# Nanobody substitutions against Stage V sporulation protein S

The target is the bacterial Stage V sporulation protein S.

Target sequence: MEILKVSSKSNPNKVAGAIAGVISKNEQVELQAIGAGAVNQAVKAVAIASRFLREQGTKVYMVPGFVEIQIGEEMRTGITIKIVSEKDEIK

Starting nanobody, numbered sequentially along the chain: QVQLVESGGGLVQAGGSLRLSCAASGRTFSTVVMAWFRRAPGKEREFVAAIFWADDGTYYTDSVKGRFTISRDHAKNTVSLQMNSLRPEDTAVYYCAALVVDSDTFRIPLSWGQGTRVTVSA

Modelled complex:
């Protein structure tokens, strides 16, 4: 399983490339994001990867969850986005 | 939007090589990925190779891995597909595609070229 940490400054196009690469190798990927801006970039990245992977006959789904991350002495709640993929039947 | 023109197709003997090129013009600044797809006679279009614009990461379908190389010329706004050790089953029309992001409207249009024919004879 690949874990990709996403920030509000992340480039969604680059994150999308990483997602597509992992899924194309039949591996699992999870995104982790803290805060609204990071979540926005993560979801954009999934949308971009999804559009491209569809042309390869692969559907992707997001499964959201929570994660608690200790940063210094503070606990922060982040969002996890697990990517589940499904390949279309060959016609 | 982005306009794509393929070139470099032709007839080649099995075991031979060809280099396809795809020239991109128009609004290329928002390109996410450029890719090659192919359509063999009587078959659906299939993915061949892709290169992601942000980090030049490359991906290939299994049947071409190790034989084909996708690359990008940053100065010329072109993407190339070097095809080595060609086999008759590589015979197809090869299409260049580009995925462009329009962040203002969340549209992700996919642009296609008209294709270039590759024929690999036994």
């Amino acid at each position: 399983m690949e874990i990709l940490k996403v920030s509000s400054k992340s480039n969604p196009n680059k994150v999308a490339g990483a997602i597509a690469g992992v899924i194309s190798k039949n591996e699992q990927v999870e995104l982790q994001a803290i805060g609204a801006g990071a979540v926005n970039q993560a979801v954009k990245a999934v949308a971009i990867a999804s559009r491209f992977l569809r042309e390869q006959g692969t559907k992707v789904y997001m499964v959201p969850g929570f994660v608690e991350i200790q940063i210094g002495e503070e606990m922060r709640t982040g969002i996890t986005i697990k990517i589940v993929s499904e390949k279309d039947e060959i016609k | 939007q982005v306009q794509l023109v393929e070139s470099g197709g032709g007839l080649v003997q099995a075991g031979g090589s060809l280099r396809l090129s795809c020239a991109a013009s128009g609004r290329t600044f928002s390109t996410v990925v450029m890719a090659w797809f192919r359509r063999a006679p009587g078959k659906e279009r299939e993915f061949v190779a892709a290169i992601f614009w942000a980090d030049d990461g490359t991906y290939y379908t299994d049947s071409v891995k190790g034989r084909f190389t996708i690359s990008r010329d940053h100065a010329k706004n072109t993407v190339s597909l070097q095809m080595n050790s060609l086999r008759p089953e590589d015979t197809a029309v090869y299409y260049c595609a580009a995925l462009v992001v329009d962040s203002d409207t969340f549209r992700i249009p996919l642009s296609w070229g008209q294709g270039t024919r590759v024929t690999v004879s036994a």

All structures here are computed, so every effect on binding is a prediction, not a measurement.

## Candidate 1: F52R

Q: What happens when arginine replaces the binder's F52, in CDR2?

A: Predicted affinity decreases sharply, and the starting design remains the incumbent. The phenylalanine lies against target G17, A20 and F52, whereas the arginine variant has no reliable pose. This nonpolar patch probably accommodates a charge poorly.

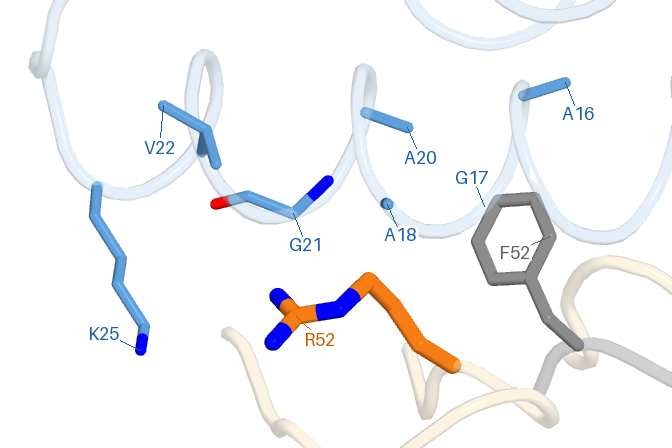
F52R, with the old side chain gray, the new one orange and target residues, including G17, A20 and G21, blue. Dashes in these pictures mark polar contacts in a single prediction; the text goes by what most predictions agree on, which may be fewer bonds.

## Candidate 2: F29D and L110V

Q: How does F29D in CDR1 fare alongside L110V in CDR3?

A: Predicted affinity is essentially unchanged, and neither substitution is kept. Position 29 makes no lasting target contact in either form, and valine at 110 reaches target R51 and E55 as leucine does.

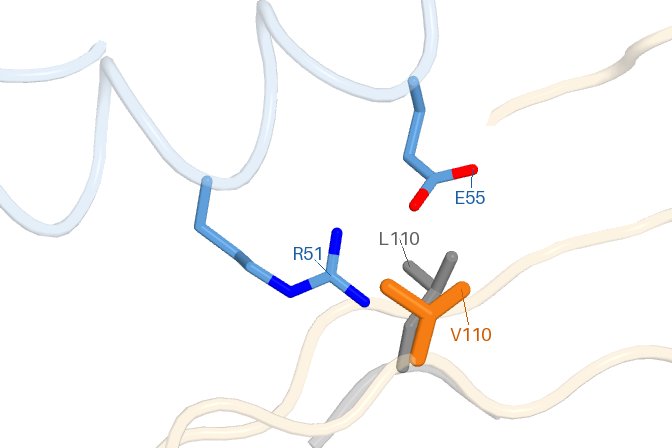
L110V beside target R51 and E55.

## Candidate 3: A54D

Q: What does aspartate do at CDR2 position 54?

A: It is predicted to diminish binding and is dropped. Alanine touches target K14, but despite that nearby positive charge, the aspartate variant cannot be placed confidently. Its short side chain may hold the carboxylate in an awkward spot.

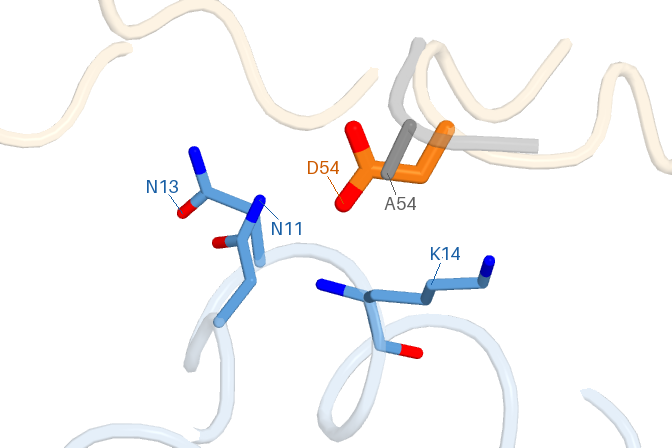
A54D near target N11, N13 and K14.

## Candidate 4: F52T

Q: What if the binder's F52 becomes threonine?

A: The candidate is predicted to bind more weakly, so the incumbent stays. No dependable pose emerges, and threonine is plausibly too small to cover target G17, A20 and F52 as the ring does.

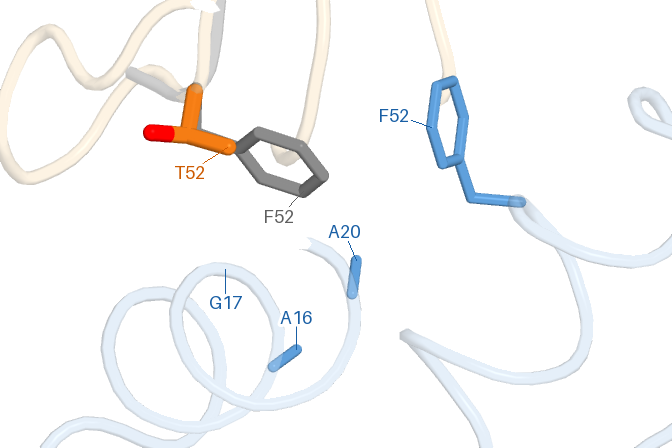
F52T laid onto the earlier design's pose, with target A16, G17, A20 and F52.

## Candidate 5: A54H and F106W

Q: What follows from A54H in CDR2 with F106W in CDR3?

A: The pair is predicted to boost binding, giving a new incumbent. Histidine keeps alanine's contact with target K14 and adds G17. Where phenylalanine only grazes target K44, tryptophan rests against K44 and I48. The binder's framework W112 also meets target E55. The larger side chains probably bury more surface, though neither can be credited alone.

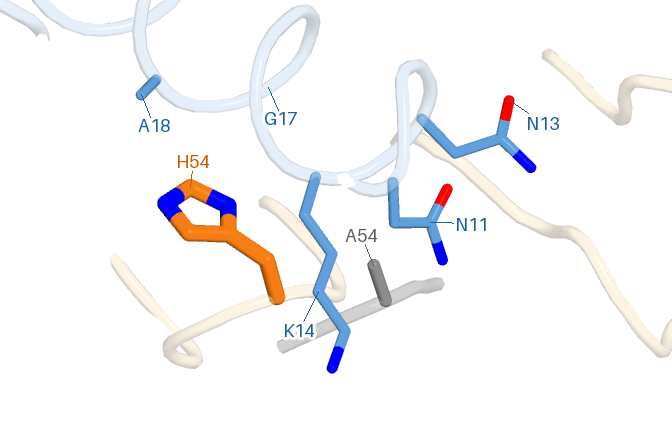
A54H among target N13, K14 and G17.

## Candidate 6: F52W, Y59E and V100F

Q: How does the incumbent respond to F52W and Y59E in CDR2, plus V100F in CDR3?

A: Predicted affinity increases, and all three are carried forward. The ring at 52 keeps target G17, A20 and F52 while trading G21 for A16. Tyrosine at 59 touches target K25 in the preceding incumbent; glutamate instead lies against target A20 and hydrogen-bonds to the backbone of G21. Position 100 has no steady contact either way.

Binder F37 gains target Q56, while binder H54 loses target G17 and binder I108 loses its backbone hydrogen bond to target R51. The broader ring and new hydrogen bond may outweigh those losses, but their shares cannot be separated here.

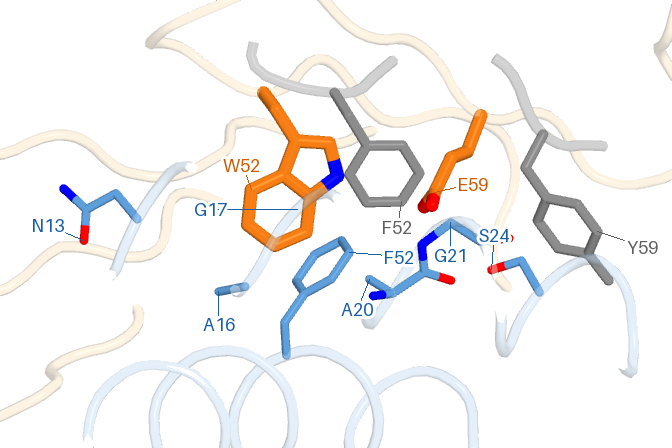
F52W and Y59E with target A16, G17, A20, G21 and F52.

## Candidate 7: I108L

Q: What comes of exchanging isoleucine for leucine at CDR3 position 108?

A: The exchange is predicted to stabilize the complex and joins the incumbent. Leucine retains target I48 and R51 but loses A47, and binder V101 loses target I48. These contacts do not explain the gain.

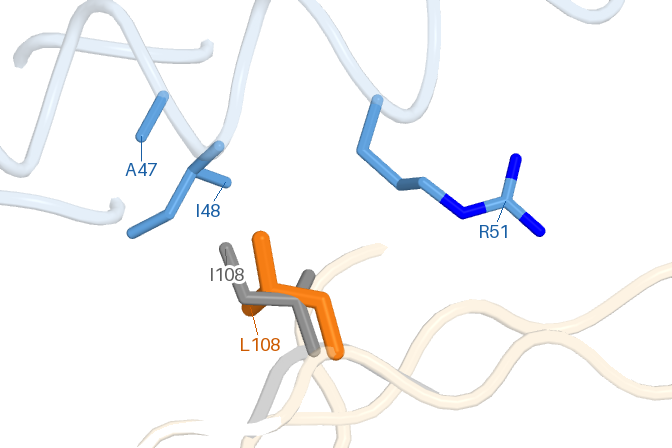
I108L beside target A47, I48 and R51.

## Candidate 8: T31I

Q: What is the effect of isoleucine at CDR1 position 31?

A: It brings a predicted loss and is discarded. Neither residue steadily touches the target. Binder L108 gains a backbone hydrogen bond to target R51 while binder F37 loses target Q56, leaving the cause unclear.

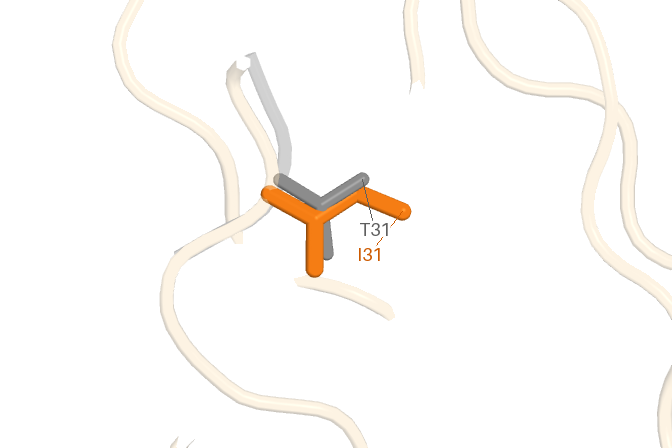
T31I, with no target residue close enough to be drawn.

## Candidate 9: W52F, H54A and L108I

Q: What if binder positions 52, 54 and 108 return to their starting residues?

A: The candidate is predicted to bind far more weakly, and the incumbent stands. There, W52 covers target A16, G17, A20 and F52, H54 meets target N13 and K14, and L108 meets target I48 and R51. Reverting them leaves no trustworthy pose, suggesting that they matter collectively without showing which matters most.

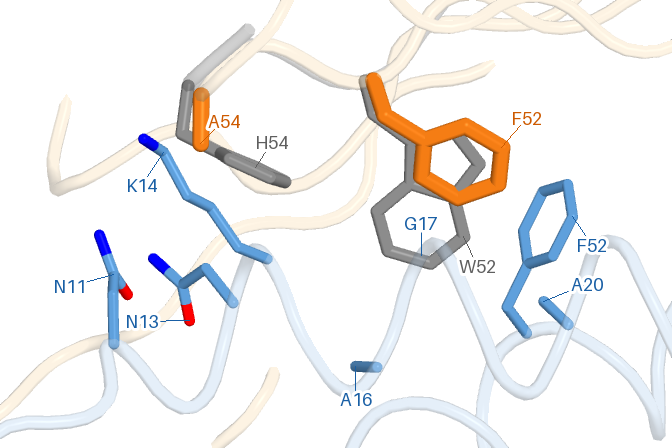
W52F and H54A near target N13, K14, G17, A20 and F52.

## Candidate 10: W52Y and L99W

Q: How do W52Y in CDR2 and L99W in CDR3 perform together?

A: They are predicted to destabilize the complex greatly and are rejected. Binder W52 and L99 both touch target F52, with L99 also on target R51, but the variant's placement is uncertain. Tyrosine's hydroxyl may suit the nonpolar patch poorly, or tryptophan at 99 may crowd it.

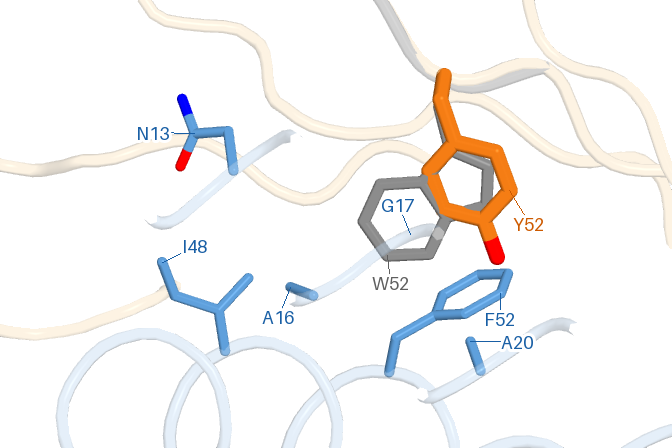
W52Y laid onto the earlier design's pose, with target A16, G17, A20 and F52.

## Candidate 11: H54W and E59A

Q: What results from H54W and E59A, both in CDR2?

A: The result is a large predicted loss, so neither is kept. Tryptophan retains target K14 but not N13. Alanine only brushes target S24, giving up glutamate's contact with A20 and hydrogen bond to G21. Either substitution could be responsible.

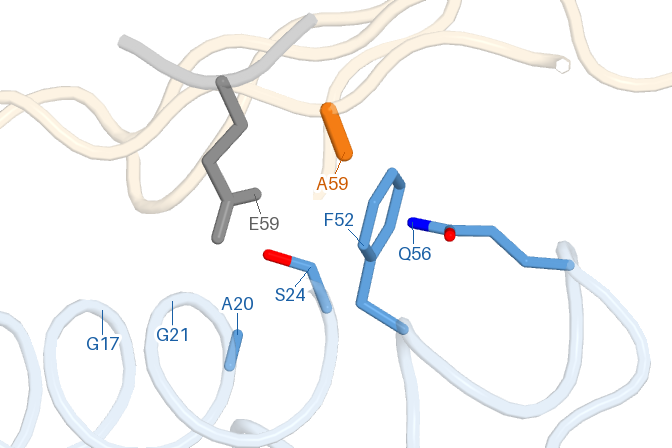
E59A near target A20, G21 and S24.

## Candidate 12: E59L

Q: What happens when binder E59 alone changes, to leucine?

A: Predicted affinity decreases steeply, and glutamate stays. Leucine sits against target S24 rather than A20, and its side chain cannot hydrogen-bond to target G21. Target F52 gains binder F47 but loses binder A35, and target Q56 loses binder F37. As alanine also lacks the hydrogen bond, a polar anchor here seems valuable.

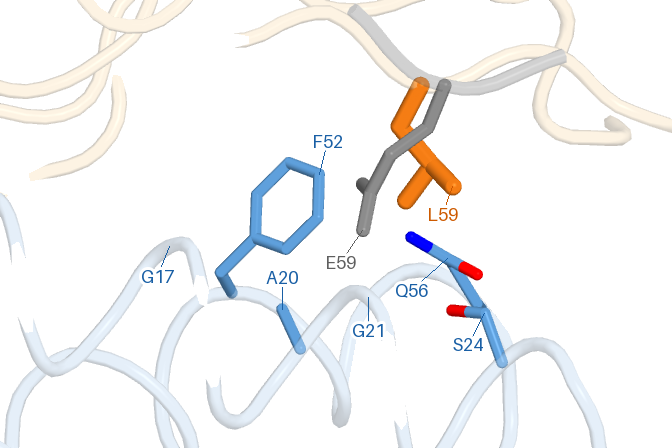
E59L with target A20, G21, S24 and F52.

## Candidate 13: M34T

Q: How does threonine fare at CDR1 position 34?

A: It is predicted to diminish binding and is set aside. Neither residue holds a target contact, and binder H54 actually gains packing and a hydrogen bond with target N11. The contacts leave this loss unexplained, though methionine may support the nanobody's core.

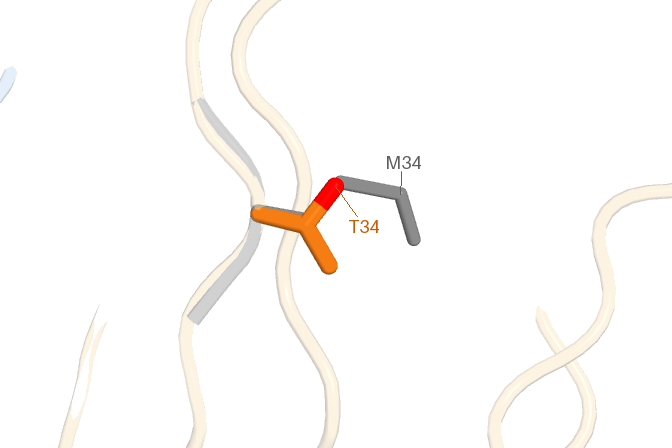
M34T, with no target residue near enough to show.

## Candidate 14: L108I and L110N

Q: What do L108I and L110N do in CDR3?

A: They are predicted to destabilize the complex severely, so both leucines remain. Between them, the leucines cover target I48, R51 and E55, while the variant finds no convincing pose. Isoleucine is already the less favored residue at 108, and polar asparagine may add a further cost.

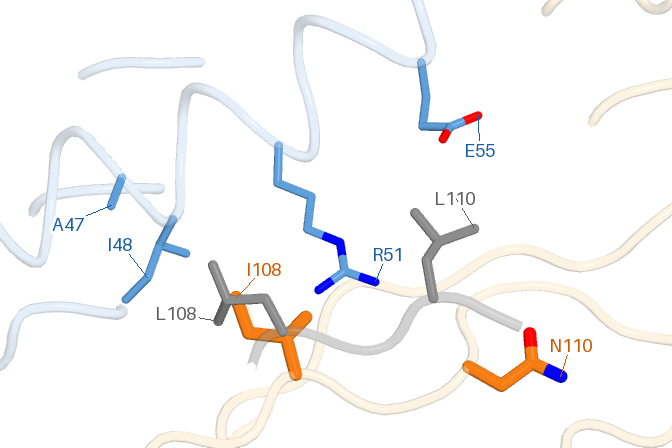
L108I and L110N beside target A47, I48, R51 and E55.

## Candidate 15: L110V

Q: What does L110V do by itself in the present incumbent?

A: It is predicted to diminish binding greatly and is not adopted. Valine keeps target R51 but loses E55; binder A35 also loses target F52, and binder H54 loses target K14. Alongside F29D in the starting design, valine reaches E55 with no evident cost, so the need for leucine's length seems to depend on the surrounding sequence.

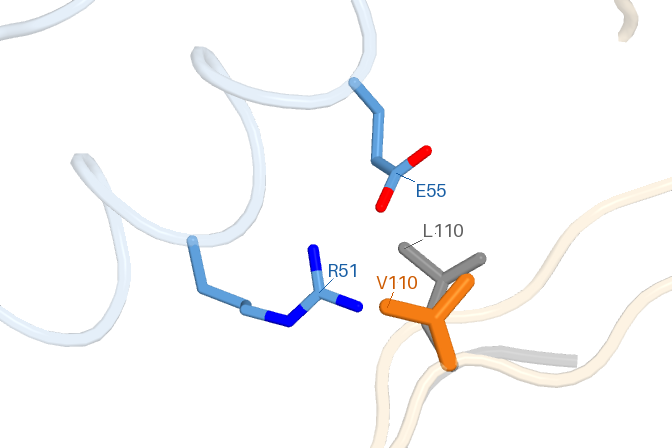
L110V with target R51 and E55.

## Candidate 16: L108Q

Q: What if glutamine replaces binder L108?

A: The candidate is predicted to bind much more weakly, leaving the incumbent in place. Glutamine retains target I48 but loses R51, and binder F37 loses target Q56. An amide is probably a poor partner for isoleucine and the hydrocarbon stretch of arginine.

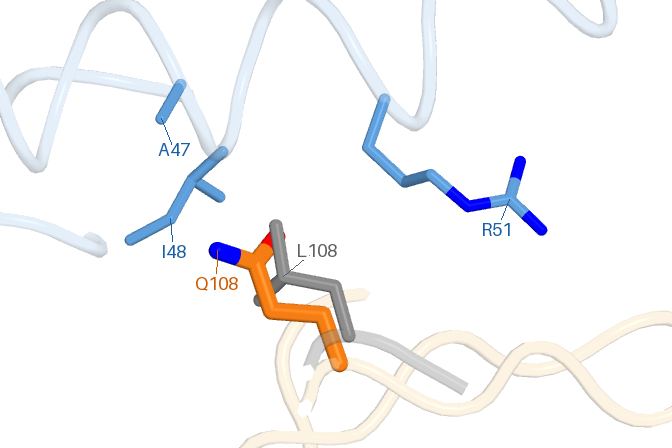
L108Q near target A47, I48 and R51.

## Candidate 17: H54E

Q: What does glutamate do at CDR2 position 54?

A: Predicted affinity increases, making this the incumbent. Histidine touches target N13 and K14; glutamate keeps K14 and exchanges N13 for N11, with which it forms a hydrogen bond. Given aspartate's predicted loss in the starting design, charge alone is an unlikely explanation, and glutamate's extra reach may matter.

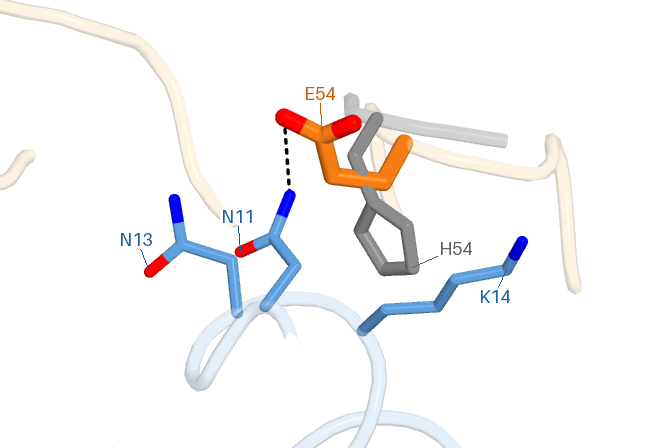
H54E beside target N11, N13 and K14.

## The resulting design: F52W, A54E, Y59E, V100F, F106W and I108L

Candidate 17 is the best overall. It has a confidently modeled interface and is predicted to bind far more tightly than the starting design.

Final sequence: QVQLVESGGGLVQAGGSLRLSCAASGRTFSTVVMAWFRRAPGKEREFVAAIWWEDDGTEYTDSVKGRFTISRDHAKNTVSLQMNSLRPEDTAVYYCAALFVDSDTWRLPLSWGQGTRVTVSA

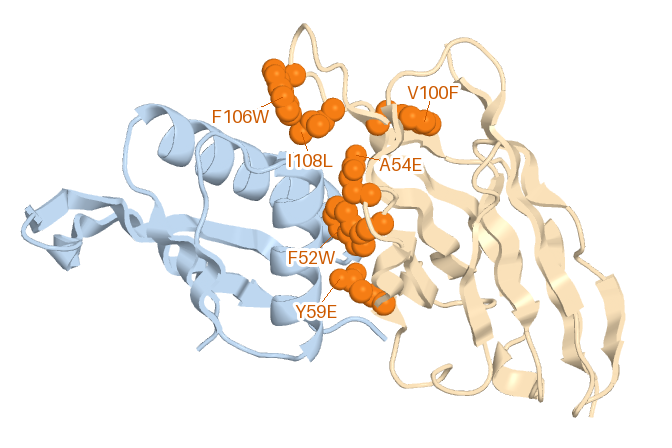
The whole final complex, with the target pale blue, the binder pale orange and side chains that differ from the start as orange spheres.

## What this target wants from a binder

The predictions favor nonpolar packing bordered by hydrogen bonds. Tryptophan at binder position 52 covers target A16, G17, A20 and F52, while binder V33, A35, A50 and L99 also surround that phenylalanine. Leucines at binder 108 and 110 lie along target I48, R51 and E55. Binder W106, favored as part of a pair, meets target P12 and K44.

Glutamates at binder 54 and 59 supply hydrogen bonds to target N11 and the G21 backbone. The framework's F37, F47 and W112 cover target E55 and Q56, and binder R45 forms a salt bridge with E55.

The predictions argue against arginine or threonine at binder position 52, aspartate at 54, leucine at 59, glutamine at 108 and, in the refined interface, a shorter side chain at 110. They also favor retaining binder T31 and M34, even though neither steadily touches the target.